Scientist: The target is an iron-only hydrogenase system regulator from Eubacteriales, with this sequence: MEYIIMAVAIEPRNISAPKVQEVLTKHGCIIKVRLGLHDVLDNECSKRGLVLLQLSGKKEEIETLRKDLESIDGVKVNIMTV

The starting nanobody, numbered sequentially along its chain, is: QVQLVESGGGLVQAGGSLRLSCAASGFTISDYPTHWYRQAPGKEREWVAAISSVSGLTHYADSVKGRFTISRDNAKNTVYLQMNSLKPEDTAVYYCNVRVLLSSGRREEYWGQGTQVTVSS

Co-folded model of the target and the binder:
């Protein structure tokens, strides 16, 4: 029916990504699909990361995940329904 | 197997305090976010607070910010809701809630049976 998608942008990835991973693990029960993306074309460890999540769960569970992620420096979150 | 048991409710005068407990069995409470909800007579259940498994990360409804504090004791496998400066509007049955990954691989939502809080004016 509807897909709830969360985009998580991380900059700088090397500093903030470990905290992001911890948050995602702890919210794992509402994450159906998780994809990590980063720019591979510059042959360097990119300072930016992107994680895409397909979520399930109640509105408050999703909001708690969003707030936990946004509490991490350099993390931006956006949610869409398709 | 998986069970949540709330306790600590009671009758208290406005301005008073109570501490609610949510004791978990059958899973490790710190592995999952825990939510408190409440339901007053004739009203829909409303969200109150959440504690994530990340240390120090807590979230509150605007109506309880500054008065309620959610916390966790991992050794006791228990989440608490400290309720200060209670108002008659806080009168409700309070429930704790988690979503848990079972050994079967299923993700299931659990609720306790609730504990009554009554705040008299």
């Amino acid at each position: 029916m509807e897909y709830i998608i969360m985009a998580v942008a991380i900059e700088p990835r090397n500093i903030s990504a470990p905290k992001v991973q911890e948050v995602l693990t702890k919210h794992g029960c509402i994450i159906k699909v998780r994809l990590g993306l980063h720019d591979v074309l510059d042959n360097e460890c990119s300072k930016r990361g992107l994680v895409l999540l397909q979520l399930s769960g109640k509105k408050e569970e999703i909001e708690t995940l969003r707030k936990d992620l946004e509490s991490i420096d350099g993390v931006k979150v956006n949610i869409m329904t398709v | 197997q998986v069970q949540l048991v709330e306790s600590g409710g009671g009758l208290v005068q406005a301005g008073g305090s109570l501490r609610l407990s949510c004791a978990a069995s059958g899973f490790t409470i710190s592995d999952y976010p825990t939510h408190w909800y409440r339901q007053a007579p004739g009203k829909e259940r409303e969200w109150v607070a959440a504690i994530s498994s990340v240390s120090g990360l807590t979230h509150y409804a605007d109506s309880v910010k500054g008065r309620f504090t959610i916390s966790r004791d991992n050794a006791k496998n228990t989440v608490y809701l400290q309720m200060n400066s209670l108002k008659p509007e806080d009168t409700a049955v309070y429930y704790c809630n988690v979503r848990v990954l079972l050994s079967s691989g299923r993700r299931e939502e659990y609720w306790g049976q609730g504990t009554q809080v009554t705040v008299s004016s």

Where does it sit?

Colleague: On a largely helical face with many charged residues. The binder's CDR2 lies over target V23, K26 and D68, its CDR3 reaches target C29, K58 and E61, and its framework covers target E60. Every structure and every effect on binding here is computed, not measured.

Scientist: I'm tempted to drop the variant with L to F at position 57 and R to H at position 107. Would I miss a better binder?

Colleague: No, predicted binding falls sharply, and the model cannot place it reliably. Binder L57 rests against target D68, while R107 lies on target C29 and hydrogen-bonds to the backbone of G28 and I31. Histidine may be too short for those bonds, though either replacement could be responsible.

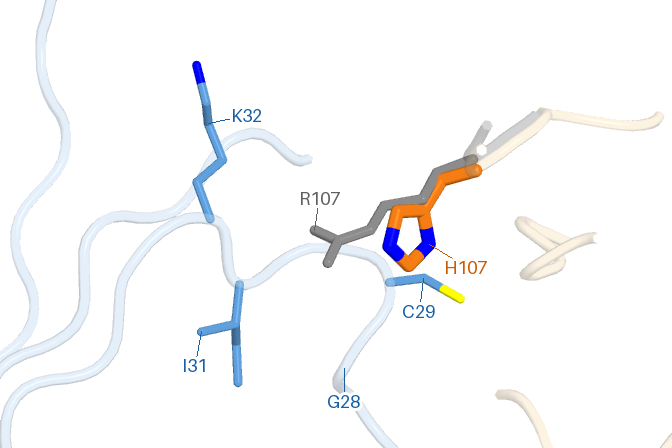
R to H at position 107 near target G28, C29, I31 and K32, with the old side chain gray, the new one orange and target residues blue. Dashes in these pictures mark polar contacts in a single prediction; the discussion ignores those that don't recur across predictions.

Scientist: How does D to Y at position 31 with L to I at position 101 rank against the baseline?

Colleague: Below it in predicted binding, with an uncertain pose. Binder D31 in CDR1 forms a salt bridge with target K26, which neutral tyrosine cannot keep. Binder L101 only grazes target C29, so I suspect the lost charge more.

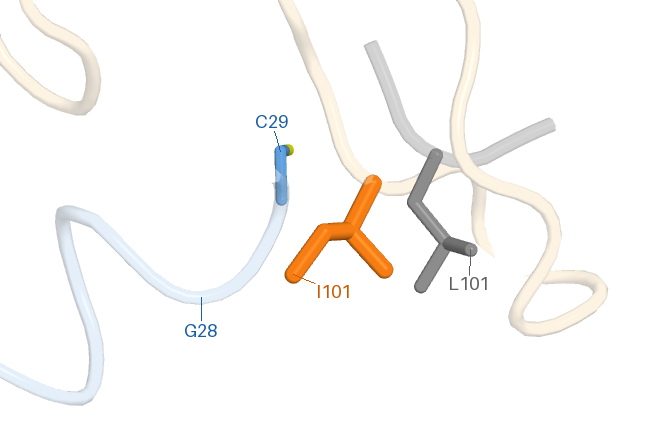
L to I at position 101, beside target G28 and C29.

Scientist: Does L to K at position 101 with E to D at position 109 compromise recognition?

Colleague: No, predicted recognition improves, and this becomes the baseline. In CDR3, K101 brushes target C29 just as leucine does. The shorter D109 keeps the salt bridge to target K58 but gives up packing against it. These contacts don't explain the gain.

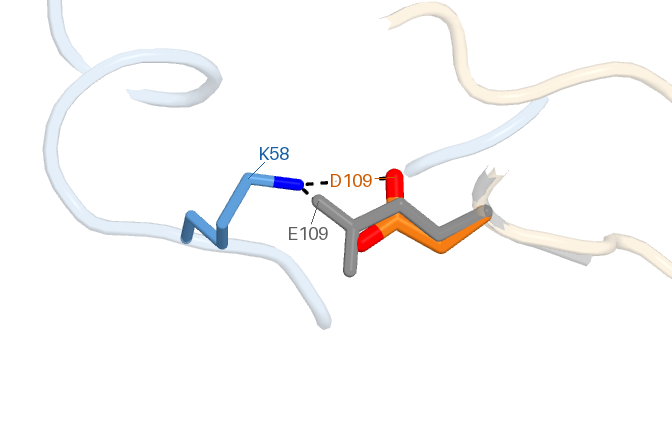
E to D at position 109, beside target K58.

Scientist: With S to R at position 55 and D to E at position 109, would the binder hold on more firmly?

Colleague: Yes, more firmly in the prediction, and both are carried forward. Binder S55 in CDR2 has no lasting contact, whereas the longer arginine reaches target S71 with a hydrogen bond. Restored E109 packs against target K58 again and keeps the salt bridge. Either could help.

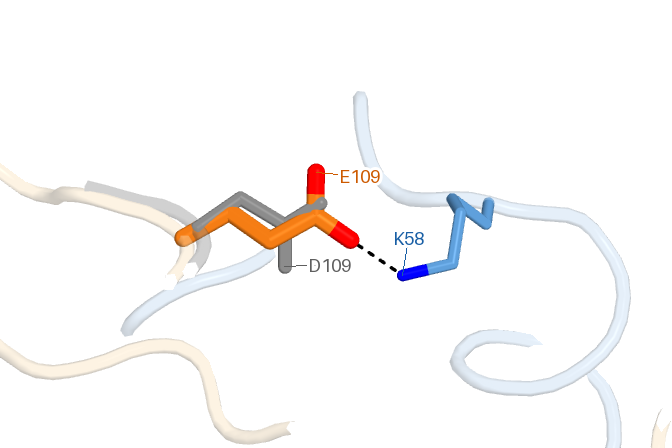
D to E at position 109, beside target K58.

Scientist: Is V to I at position 54 with V to N at position 100 likely to make it stickier?

Colleague: No, it is predicted to be far less sticky. Binder I54 adds target E22 to valine's contacts with V23 and K26, and position 100 still only skims target C29. Elsewhere, binder L57 and H59 lose their contacts with target D68, though H59 finds E63 and a hydrogen bond to T64. The loop may sit less well, but the cause is unclear.

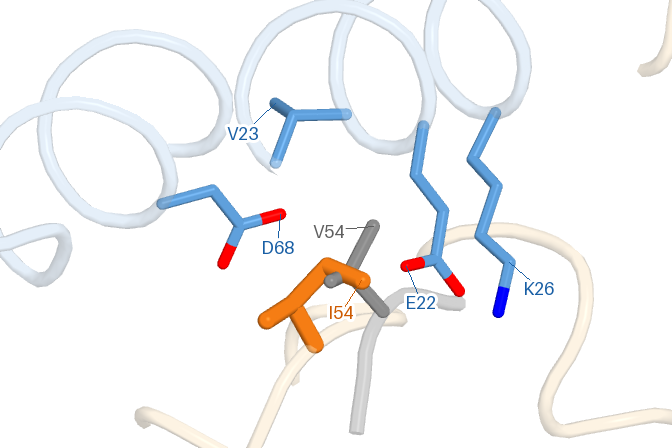
V to I at position 54, among target E22, V23, K26 and D68.

Scientist: Would you expect R to G at position 55 with R to K at position 99 to loosen its hold?

Colleague: Yes, the modelled hold loosens greatly. Glycine loses the bond to target S71. In CDR3, K99 keeps arginine's salt bridge with target E61, yet framework Y37 loses its contacts with target K58 and E60. Keeping a charge evidently need not preserve the surrounding fit.

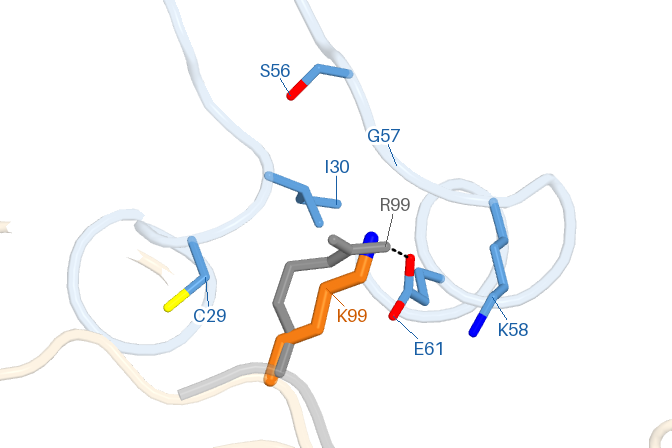
R to K at position 99, near target C29, K58 and E61.

Scientist: Would I miss a better binder by dropping S to E at position 52 with L to D at position 57?

Colleague: No, computed binding declines steeply, and no dependable pose emerges. Binder S52 hydrogen-bonds to target D68, and L57 leans on the same residue. Two new acids beside that aspartate probably repel it.

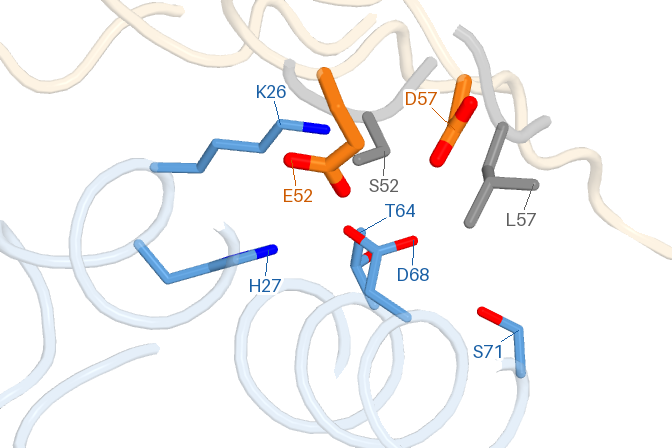
S to E at position 52 and L to D at position 57, near target T64, D68 and S71.

Scientist: Where does Y to I at position 32 with H to W at position 59 rank?

Colleague: Below the baseline in the predictions. Binder Y32 lies against target C29, but isoleucine merely grazes target K26. Binder W59 gains packing on target E60 and E63 and trades histidine's hydrogen bond to D68 for one to T64. The new contacts apparently don't repay the losses.

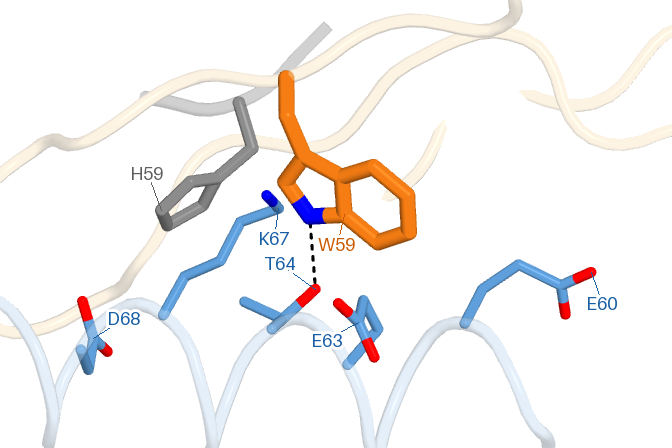
H to W at position 59, near target E60, E63, T64, K67 and D68.

Scientist: Does H to L at position 35 with V to W at position 54 compromise recognition?

Colleague: No, recognition is predicted to improve, making this the baseline. Binder L35 packs against target E60 as well as E61. Where valine touches target V23 and K26, W54 also covers E22, D68 and I72, and hydrogen-bonds to E22. Its broad ring plausibly bridges the neighboring helices, though leucine may share the credit. Binder S53 also gains a bond to the backbone of target K26, while H59 loses its bond to target D68.

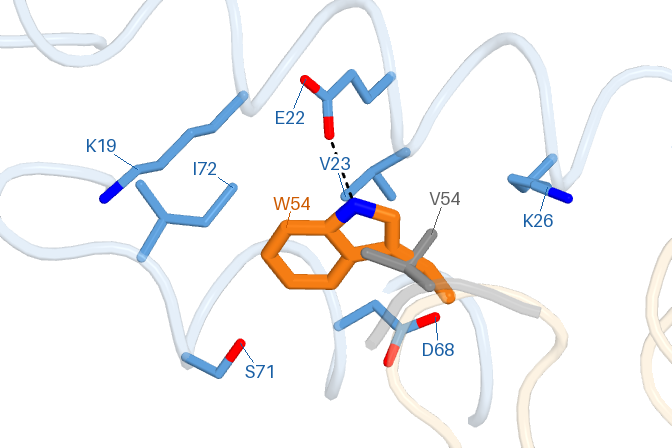
V to W at position 54, among target E22, V23, K26, D68 and I72.

Scientist: Would it hold more firmly with W to K at position 54 and K to L at position 101?

Colleague: No, far less firmly by prediction, and its placement is doubtful. Lysine lacks the ring covering target V23 and I72, and would bring positive charge near target K19 and K26. Binder K101 has little contact to lose, though its reversal may also matter.

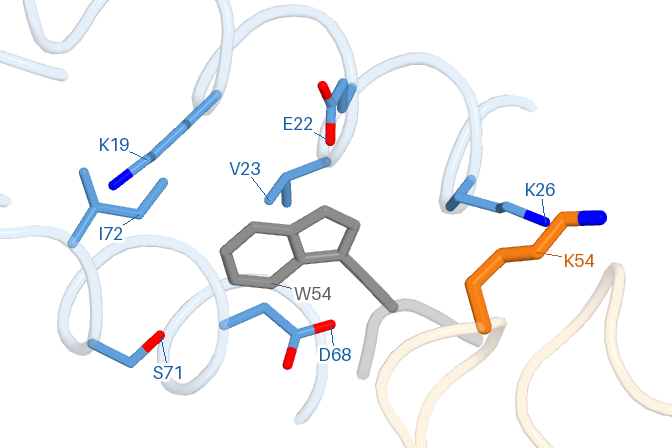
W to K at position 54, overlaid on the earlier design's pose, near target K19, E22, V23, K26 and I72.

Scientist: Is R to L at position 55 with R to W at position 107 likely to be stickier?

Colleague: No, the model rates it much less sticky and settles on no pose. Binder R55 now sits near the like charge of target K19, so leucine might seem a relief. But tryptophan probably cannot reproduce binder R107's bonds to the target backbone at G28 and I31.

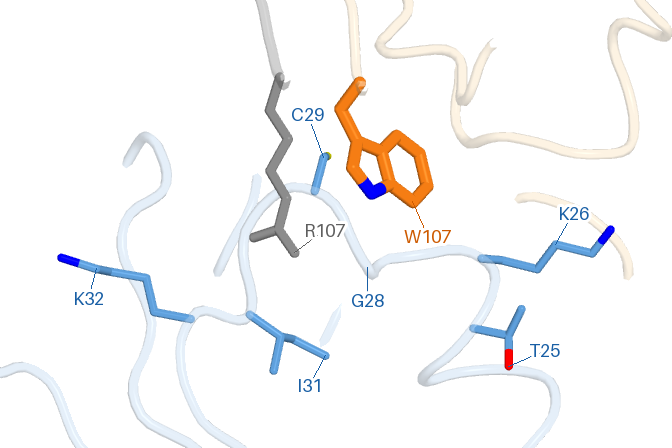
R to W at position 107, near target G28, C29 and I31.

Scientist: Would L to Y at position 57 with R to Y at position 99 loosen the hold?

Colleague: Yes, considerably in the prediction, with no trustworthy pose. Binder L57 now rests on target K67, where a ring might not fit. Tyrosine at 99 removes a positive charge near target K58, but also the salt bridge to target E61, possibly the greater cost.

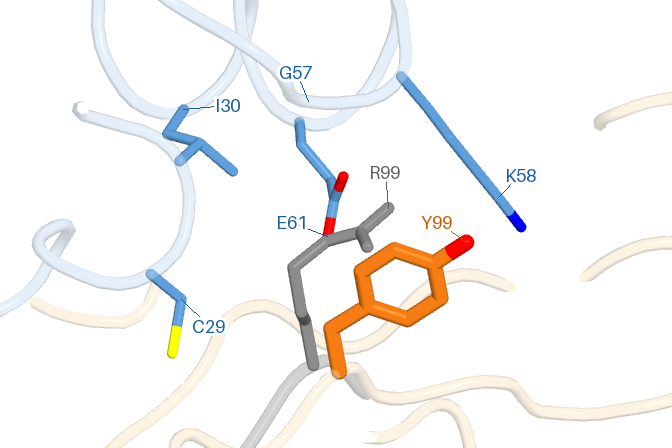
R to Y at position 99, near target C29, K58 and E61.

Scientist: Can I drop Y to L at position 32 with R to Q at position 107 without missing a better binder?

Colleague: Yes, predicted binding declines. Binder L32 scarcely reaches target C29, where tyrosine packs. Q107 still hydrogen-bonds to the target backbone, at G28 and C29 instead of G28 and I31. That may be why the decline is milder than in the variants with rings at 107.

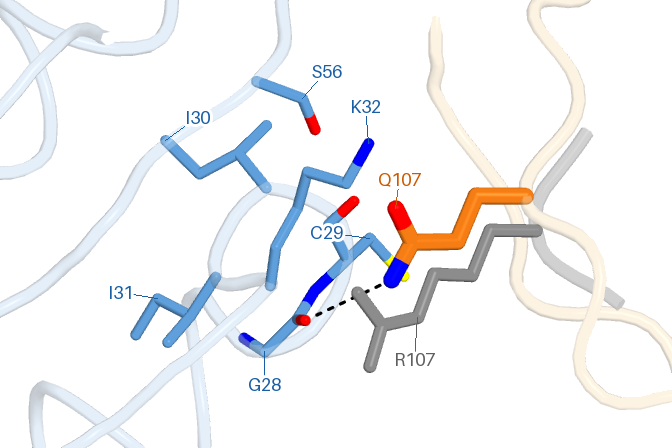
R to Q at position 107, near target G28, C29 and I31.

Scientist: How should W to V at position 54 with R to Y at position 99 be ranked?

Colleague: Far below the baseline in computed binding, with an unresolved pose. Valine cannot match tryptophan's spread from target E22 to I72, and the salt bridge to target E61 goes too. Earlier designs dock with V54, while neither Y99 variant docks reliably, which casts suspicion on tyrosine.

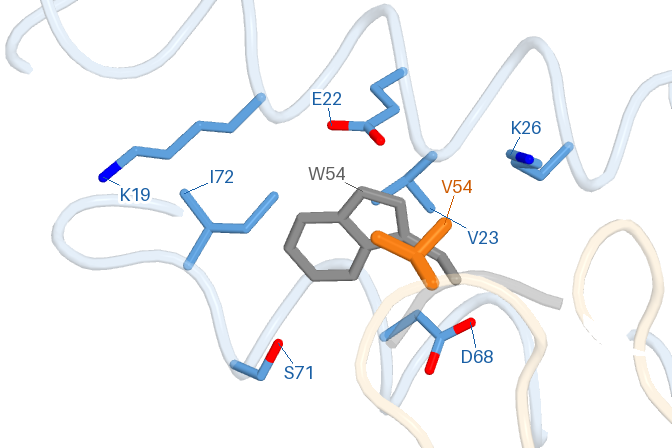
W to V at position 54, among target E22, V23, K26, D68 and I72.

Scientist: Does Y to V at position 32 with N to L at position 97 compromise recognition?

Colleague: Yes, modelled recognition suffers. Binder V32 loses target C29 and only brushes K26. In CDR3, L97 touches target K58 but cannot accept the hydrogen bond that asparagine does. Every variant with an aliphatic residue at 32 fares worse, suggesting the ring is useful, although each has a second replacement.

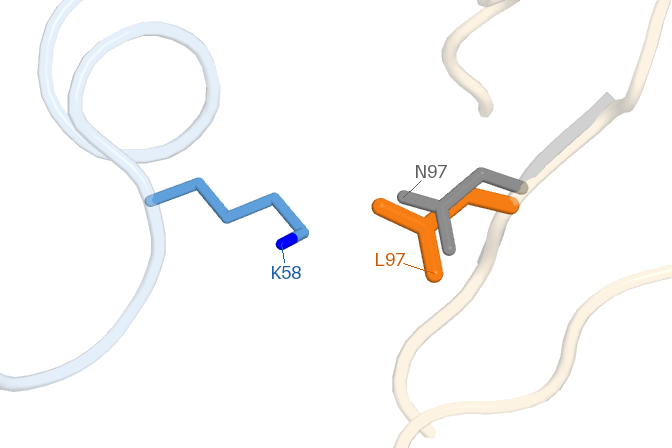
N to L at position 97, beside target K58.

Scientist: Would D to E at position 31 with S to D at position 52 give a firmer grip?

Colleague: No, the predicted grip is much weaker and the pose unreliable. Binder E31 retains the charge that pairs with target K26. Binder D52, however, swaps serine's hydrogen bond to target D68 for likely repulsion, echoing the glutamate variant.

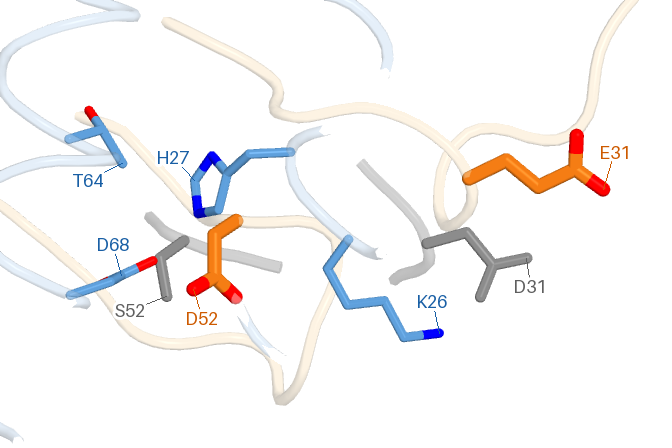
S to D at position 52 and D to E at position 31, near target K26, H27, T64 and D68.

Scientist: Is W to R at position 54 with H to K at position 59 likely to make it stickier?

Colleague: No, expect it to be far less sticky, with no convincing pose. Binder H59 lies against target E63, T64 and K67, so lysine would meet both charges. Arginine at 54, like lysine, probably suits target V23 and I72 poorly and may repel K19 and K26.

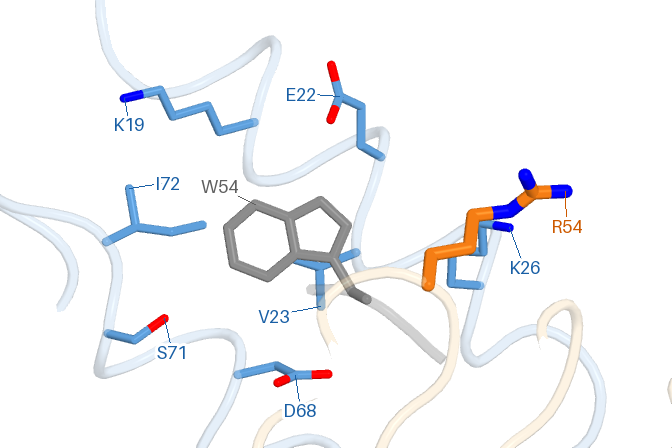
W to R at position 54, overlaid on the earlier design's pose, near target K19, E22, V23, K26 and I72.

Scientist: Would you expect D to Y at position 31 with L to H at position 35 to loosen the hold?

Colleague: Yes, the predicted hold loosens. Binder Y31 hardly touches target K26, and the salt bridge is gone. Binder H35 packs against target E60 and E61 as leucine does, while H59 regains its bond to target D68. The missing salt bridge is the likelier cause, since both Y31 variants decline.

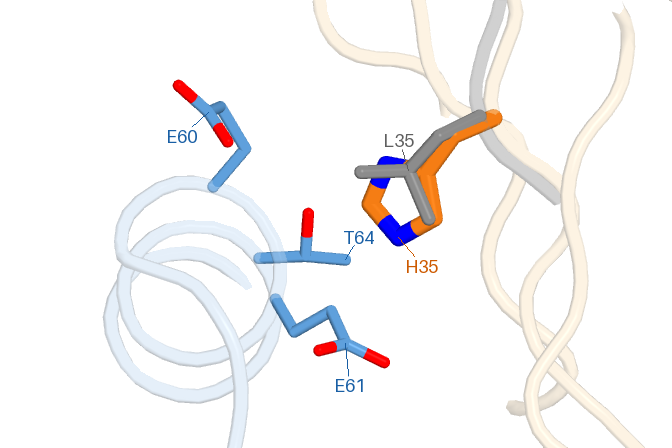
L to H at position 35, near target E60, E61 and T64.

Scientist: Which design comes out best overall?

Colleague: The one carrying L35, W54, R55 and K101. It is predicted to bind far better than the start, with a confidently modelled interface. Its sequence is: QVQLVESGGGLVQAGGSLRLSCAASGFTISDYPTLWYRQAPGKEREWVAAISSWRGLTHYADSVKGRFTISRDNAKNTVYLQMNSLKPEDTAVYYCNVRVKLSSGRREEYWGQGTQVTVSS

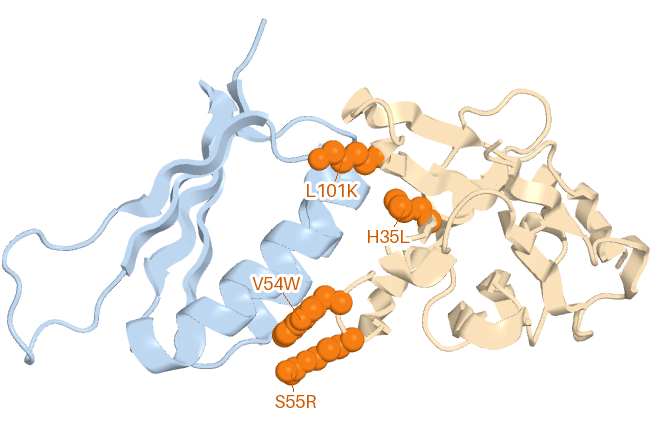
The final complex, with the target pale blue, the binder pale orange and side chains that differ from the start as orange spheres.

Scientist: So what does this target want from a binder?

Colleague: The replacements all come in pairs, so individual preferences are inferences. The predictions favor a broad aromatic at binder position 54, over target V23 and I72, and small, neutral S52 bonding to target D68. They favor complementary charges, with binder D31 facing target K26, R99 facing E61, and an acid at 109 facing K58. Binder Y32 supplies a ring against target C29, and R107 a long hydrogen-bond donor for the nearby backbone. Binder L35, Y37 and W47 cover target E60, while N97 bonds to target K58. The best design also keeps R55 and K101, though its contacts don't show why they would help.

The predictions argue against acids near target D68, positive charge at binder position 54, aliphatic residues at 32, tyrosine at 31, and rings at 57, 99 or 107.